# Nanobody design against a Xanthomonadaceae Roadblock/LAMTOR2 protein

The target was a Roadblock/LAMTOR2 domain-containing protein from Xanthomonadaceae, possibly just one domain of it.

Target sequence: MTDPTSVLPNHAMSTGTISADELLHALARMDGAMAQVIRRAGEGCGPECERHLDSSSRGLRALLGPDCADVVVDVNEAARRVLTAADPTAPLLMLTMARQTLAAVVHRQAARATRKVA

Starting nanobody (VHH): ELQLVESGGGLVQAGGSLTVSCAASGFAFSSYNTGWSRQAPGKERELVAMIFDTGYLLYADTVEGRFTISRDNAKNTLYLQMNSLKPEDTAMYYCVAVSLYRRRGRLEADVYWGQGTQVTVSG

Structure prediction before any mutation:
């Protein structure tokens, strides 16, 4: 159907795509969480912190699927090391690199989703 | 043995330019994610720029558009060209090389640092 996603907008617009917008939104949420991790380097990670990390990673893992789950796990593991390390310098570099890998994966998947819709 | 030696730091006027270099020995830069971190007095280290082993470039927001990282694999040398320098760019600049790998399912990193080169920007 060439009629824009507005004709059957409810389903085709919301579910027929891999949700490039959802992927990018989830990445932005993860990035916001990681900015807070960096601000709180060395301060520890209590139950509220653990819940936030788990929440932000679960959504993105669900959107990326199991083939890409390791990149999200890598970011969260690096984040925990930043929060708990006595010297967070190496963990901060590790977190930055893991975040960059995640961003590349998310952008690739978002581009794939856009091409499928077109 | 792995060694990273920075050079090219110095005193520069605000608005000026400076290039710092990092020569690596004992390993090939192309096998590592390489970059620059900096630490100003009384502040925490900040990752400034990185070239991933894939060639992907990353810059801190505070330097994007002003700094350019590059690598010459034949000379095994990493560069940071700094333009439009500001007093807040004053810091010790460290060359860093990072290898990410998995050991028993866990993400691990080997991180190698140089001794640093001082960049001072007077306003």
């Amino acid at each position: 159907m060439t009629d824009p996603t507005s004709v059957l907008p409810n389903h085709a617009m919301s579910t027929g795509t891999i949700s490039a917008d959802e992927l990018l939104h989830a990445l932005a949420r993860m990035d916001g969480a990681m900015a807070q991790v960096i601000r709180r380097a060395g301060e520890g990670c209590g139950p509220e912190c653990e819940r936030h990390l788990d929440s932000s990673s679960r959504g993105l893992r669900a959107l990326l699927g199991p083939d890409c789950a390791d990149v999200v796990v890598d970011v969260n593991e690096a984040a925990r090391r930043v929060l708990t390390a006595a010297d967070p310098t190496a963990p901060l570099l590790m977190l930055t690199m893991a975040r960059q890998t995640l961003a590349a994966v998310v952008h690739r998947q978002a581009a794939r989703a856009t091409r499928k819709v077109a | 043995e792995l060694q990273l030696v920075e050079s090219g730091g110095g005193l520069v006027q605000a608005g000026g330019s400076l290039t710092v270099s990092c020569a690596a020995s004992g390993f090939a830069f192309s096998s590592y994610n390489t970059g620059w971190s900096r630490q100003a007095p009384g502040k925490e280290r900040e990752l400034v720029a990185m070239i991933f082993d894939t060639g992907y470039l990353l810059y801190a927001d505070t330097v994007e558009g002003r700094f350019t990282i590059s690598r010459d694999n034949a000379k095994n040398t990493l560069y940071l060209q700094m333009n439009s320098l500001k007093p807040e760019d004053t810091a010790m600049y460290y060359c860093v090389a990072v290898s990410l790998y998995r050991r028993r399912g866990r993400l691990e990193a080997d991180v190698y640092w140089g001794q640093g080169t001082q960049v001072t920007v007077s306003g």

The modelled site was mostly helical. It included the target's nonpolar A90, L92, L93, M94 and M97, polar T89, T96 and Q100, and charged D74, R81, D87 and R99.

All structures and binding outcomes here were computed, not measured. In each round a script altered the incumbent, the best design so far. Numbering runs sequentially along each chain and follows no antibody scheme.

## Round 1: F52→Y and L107→V

The starting nanobody had no reliable pose on the target, so its F52 (CDR2) and L107 (CDR3) had no assignable contacts. Binding was evaluated for F52→Y with L107→V, which hurt it in the prediction. With a hydroxyl added and an aliphatic side chain shortened, the pose remained uncertain and offered no explanation.

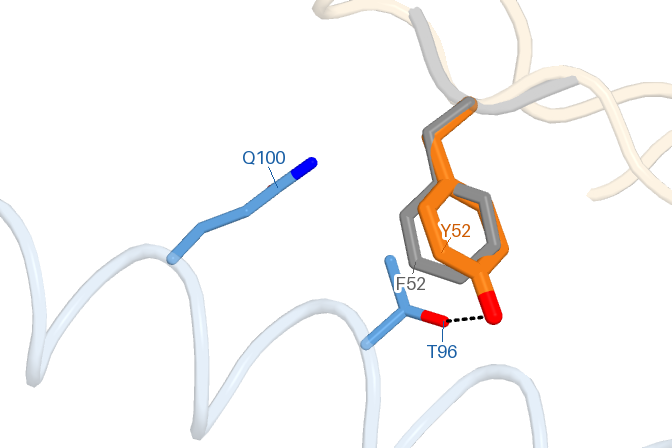
F52→Y near target T96 and Q100, with the old binder laid onto the new pose, the old side chain gray, the new one orange and target residues blue. In every panel, a dashed line is a polar contact in that particular model; the discussion ignores those that don't recur across predictions.

## Round 2: R106→Q and E108→I

R106→Q and E108→I removed opposite charges from CDR3, where contacts were still unknown. The prediction suggested that the pair might leave the binder about as potent as the incumbent. No dependable pose emerged, and neither change was kept.

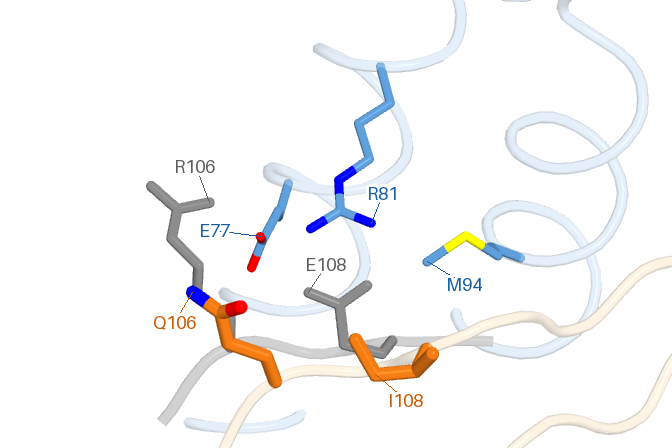
R106→Q and E108→I with target E77, R81 and M94.

## Round 3: R102→N

R102→N put a short amide in place of a CDR3 arginine with no established partner. Next to the incumbent, the variant was predicted to bind worse. It could not be placed reliably either, so the loss of a useful positive charge was only a possible cause.

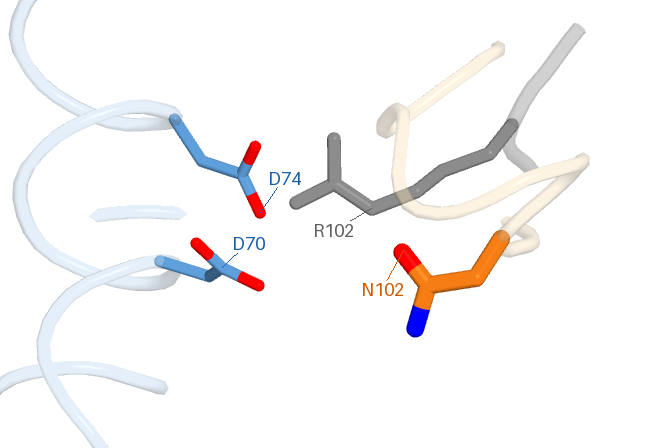
R102→N with target D70 and D74.

## Round 4: V111→I

V111→I enlarged a CDR3 valine whose contacts were likewise unresolved. It was best thought of as neutral for predicted binding. The pose stayed unsettled, and the starting design remained the incumbent.

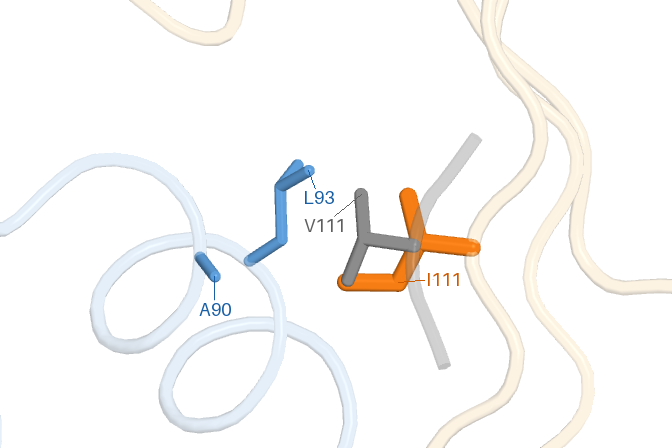
V111→I with target A90 and L93.

## Round 5: F52→L and L58→E

F52→L and L58→E removed a ring and added a negative charge in CDR2, where neither old residue had known partners. The computed expectation was that the pair strengthened binding greatly, and both were carried forward.

The nanobody now had a defined pose. Its L52 rested against target T96 and M97, while its E58 formed a hydrogen bond to target T96 and a salt bridge with target R99. Leucine may have fitted the helix better than a rigid ring, and glutamate complemented the arginine, but the credit could not be divided.

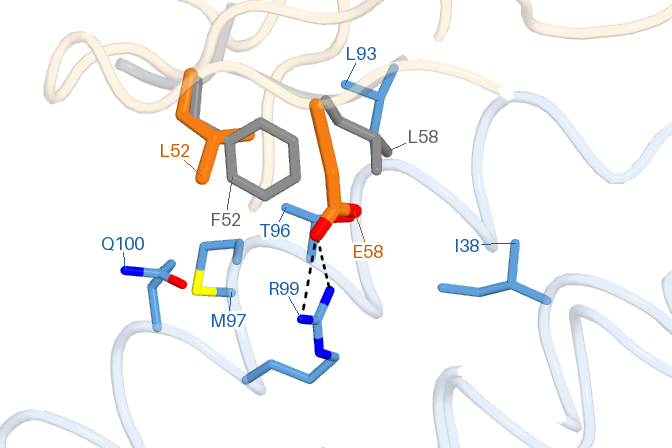
F52→L and L58→E near target T96, M97 and R99, with the old binder laid onto the new pose.

## Round 6: E58→D

E58→D shortened the CDR2 side chain that reached target T96 and R99. When evaluated, the change hurt predicted binding. Aspartate only grazed T96, making neither the hydrogen bond nor the salt bridge. Since the charge was the same, reach was the likely difference, and glutamate stayed.

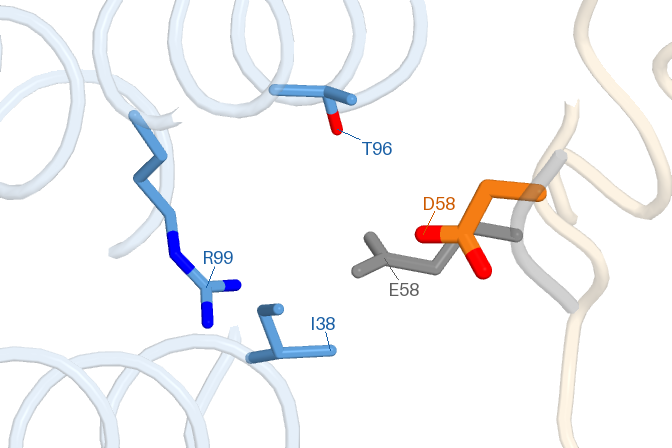
E58→D with target I38, T96 and R99.

## Round 7: N33→L

N33→L replaced a CDR1 asparagine that only brushed target L93 and M97. Modelling indicated that it might make the binder more potent, and it joined the incumbent. Leucine packed against both residues, although binder L107 lost its packing with target M97. A nonpolar side chain probably suited this greasy patch better than an amide, which is costly to bury without hydrogen-bond partners.

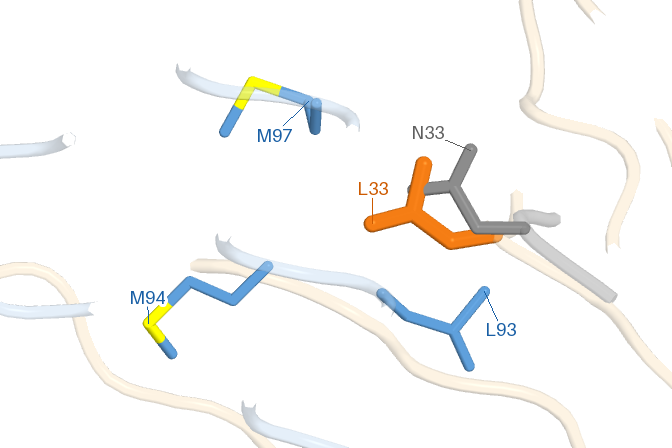
N33→L with target L93, M94 and M97.

## Round 8: V98→L and E108→Q

In CDR3, V98→L enlarged a residue lying against target A90 and L93, and E108→Q neutralized one paired with target R81. The variant was predicted to bind about as well as the incumbent and was not kept.

Leucine retained valine's partners, while glutamine lost the salt bridge and merely skimmed target R81 and M94. Binder S37 gained a hydrogen bond to target T89, and binder A109 settled against target M94. Gains and losses may have cancelled.

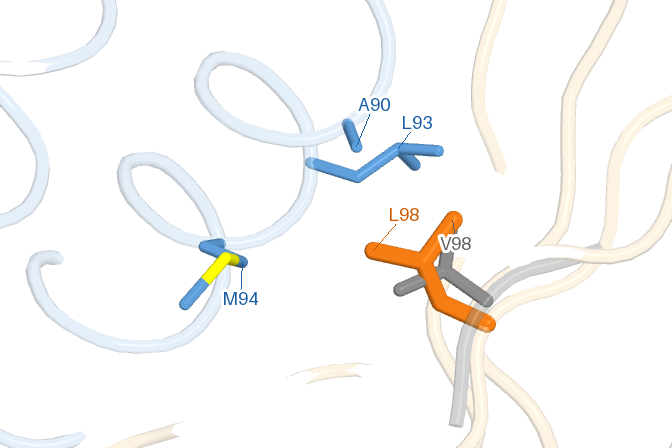
V98→L with target A90, L93 and M94.

## Round 9: T34→M

T34→M lengthened a CDR1 residue in marginal contact with target L93. It amounted to a neutral change for modelled binding and was dropped. Methionine made the same faint contact, suggesting that this position had little access to the target. Binder E58 lost its hydrogen bond to target T96 at no evident cost.

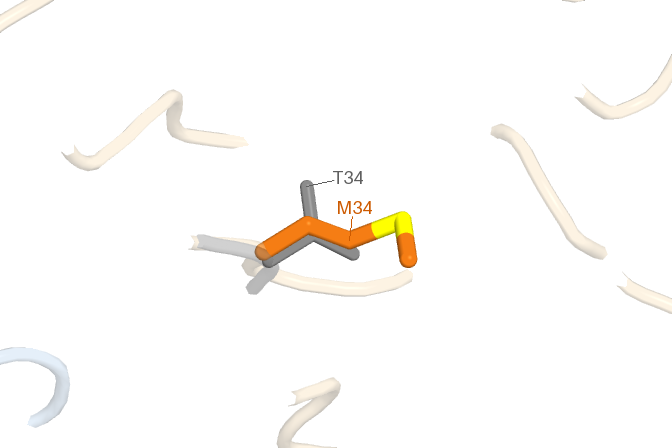
T34→M, with no target residue near enough to draw.

## Round 10: Y56→P

Y56→P replaced a CDR2 tyrosine that lay against target T96 and Q100. The prediction was that it weakened binding severely. The nanobody no longer had a trustworthy pose. Proline removed a broad packing surface and may also have distorted the loop, so either effect could have been responsible.

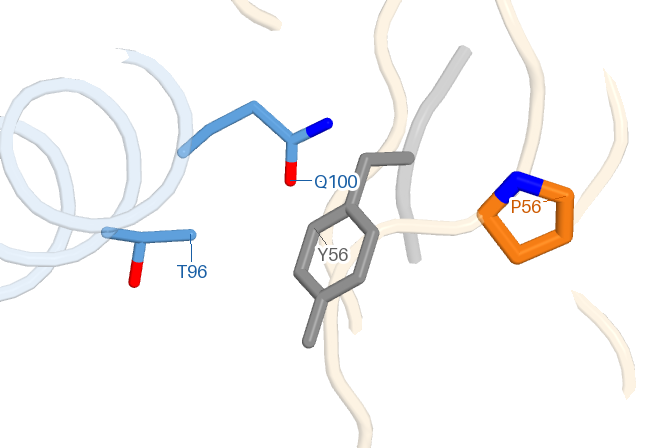
Y56→P with target T96 and Q100.

## Round 11: Y32→F and L33→N

In CDR1, Y32→F altered a residue with no consistent target contact, and L33→N reverted the leucine covering target L93 and M97. On evaluation, the pair hurt computed binding.

Phenylalanine also made no lasting contact, and asparagine only grazed target L93, though binder L107 regained its packing with target M97. Given round 7, losing the leucine was the likelier cause.

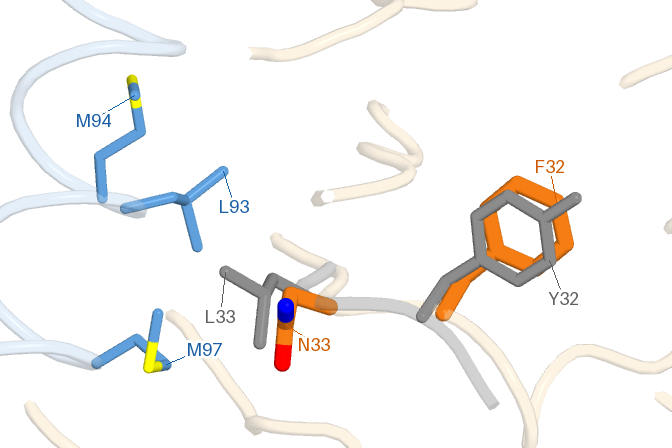
L33→N and Y32→F with target L93, M94 and M97.

## Round 12: V111→D

V111→D put a charge on a CDR3 position that lightly touched target A90. By prediction, it left the binder roughly as potent as the incumbent, and it was not adopted. Aspartate packed against A90, and binder R45 gained a salt bridge with target D87, while binder E58 lost its bridge with target R99. One ion pair may have offset the other.

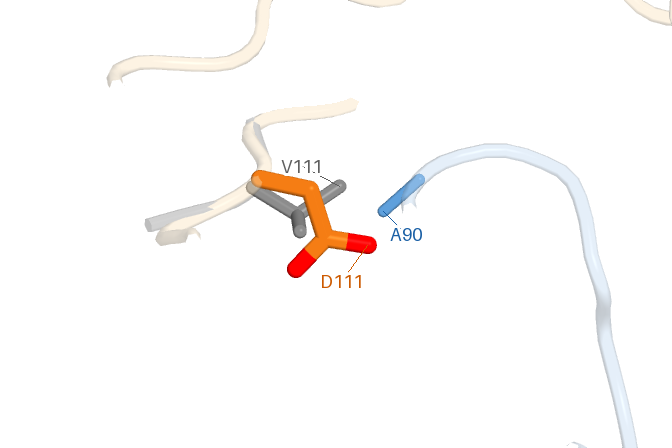
V111→D with target A90.

## Round 13: L100→P and A109→G

In CDR3, L100→P replaced a leucine resting on target M94 and M97, and A109→G trimmed an alanine that scarcely reached M94. Next to the incumbent, this variant was predicted to bind better, and both changes were kept.

Proline and glycine preserved those contacts. Elsewhere, binder L33 added packing with target M94, framework S37 hydrogen-bonded to target T89, and framework L47 met target L93, while binder L52 lost its packing with target Q100. Altered loop geometry may have seated the nanobody better, but neither change was tested alone.

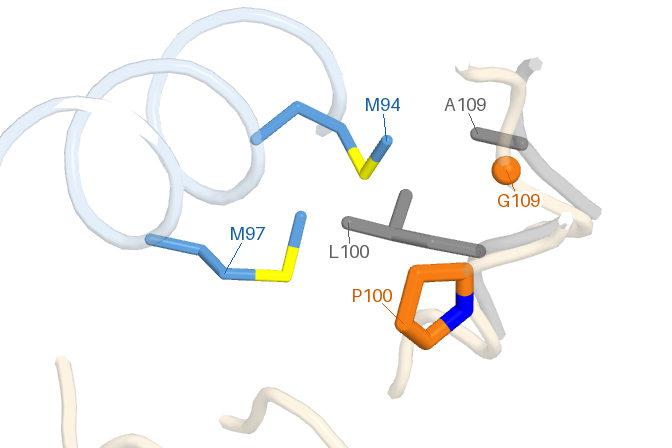
L100→P and A109→G with target M94 and M97.

## Round 14: L33→N and E108→Q

L33→N removed the CDR1 leucine spanning target L93, M94 and M97, and E108→Q removed the CDR3 charge paired with target R81. Together they were a large downgrade to predicted binding.

Asparagine packed only against target M97, glutamine just brushed target R81 and M94, and binder L47 lost its packing with target L93. E108→Q had been tolerated alongside V98→L in round 8, so its share was unclear. The salt bridge may have mattered more once the nonpolar packing was weakened.

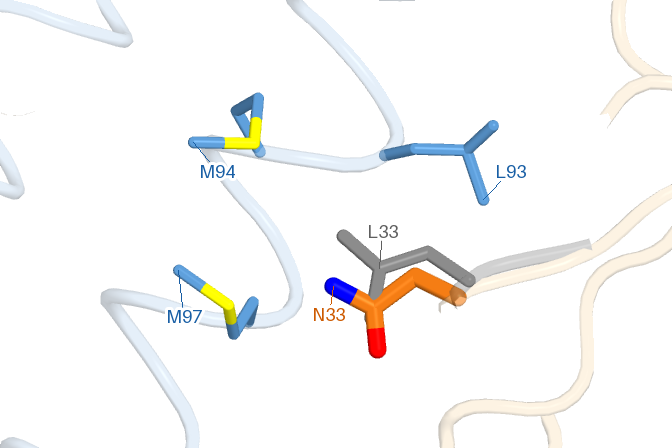
L33→N with target L93, M94 and M97.

## Round 15: S99→R

S99→R placed a long, positive side chain at a CDR3 position with no persistent target contact. The computed expectation was that binding stayed about the same, and serine was retained. The new arginine found no steady partner either, which probably explained the tolerance. Binder E58 lost its salt bridge with the target's R99, again without a clear penalty.

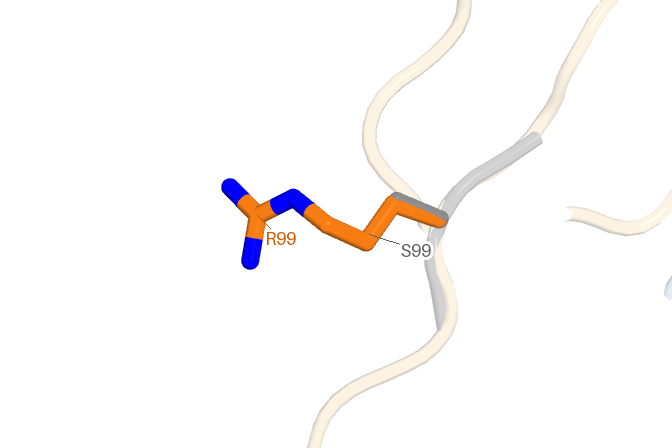
Binder S99→R, with no target residue near enough to draw.

## The final design

The round 13 design was the best overall, carrying N33→L, F52→L, L58→E, L100→P and A109→G. It was predicted to bind far better than the start, with a confidently modelled interface.

Final sequence: ELQLVESGGGLVQAGGSLTVSCAASGFAFSSYLTGWSRQAPGKERELVAMILDTGYLEYADTVEGRFTISRDNAKNTLYLQMNSLKPEDTAMYYCVAVSPYRRRGRLEGDVYWGQGTQVTVSG

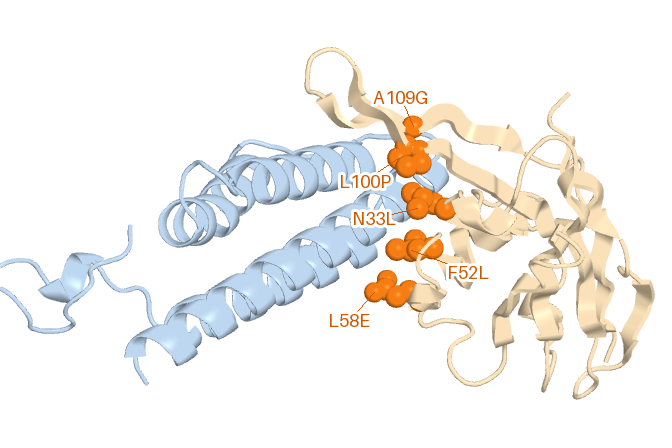
The final complex, with the target pale blue, the binder pale orange and side chains that differ from the start as orange spheres.

## What the target wanted from a binder

The predictions favored nonpolar cover over target L93, M94 and M97. Leucine at binder position 33 had the clearest support. Binder L47, M50, L52, V96, V98, P100 and L107 completed that surface, though none was tested alone.

Around this patch, the favored design matched the target's polar groups. Binder Y56 packed against target T96 and Q100 and hydrogen-bonded to the latter, while binder S37 hydrogen-bonded to target T89. Binder E58, R102 and E108 paired with target R99, D74 and R81, respectively, and the D74 pairing offered a possible explanation for round 3. The bridges from E58 and E108 could each disappear without a net predicted loss, so neither looked indispensable.

The predictions argued against asparagine at binder position 33 or 102, proline at 56 and the shorter aspartate at 58. Extra bulk at binder position 34, 99 or 111 brought no expected gain.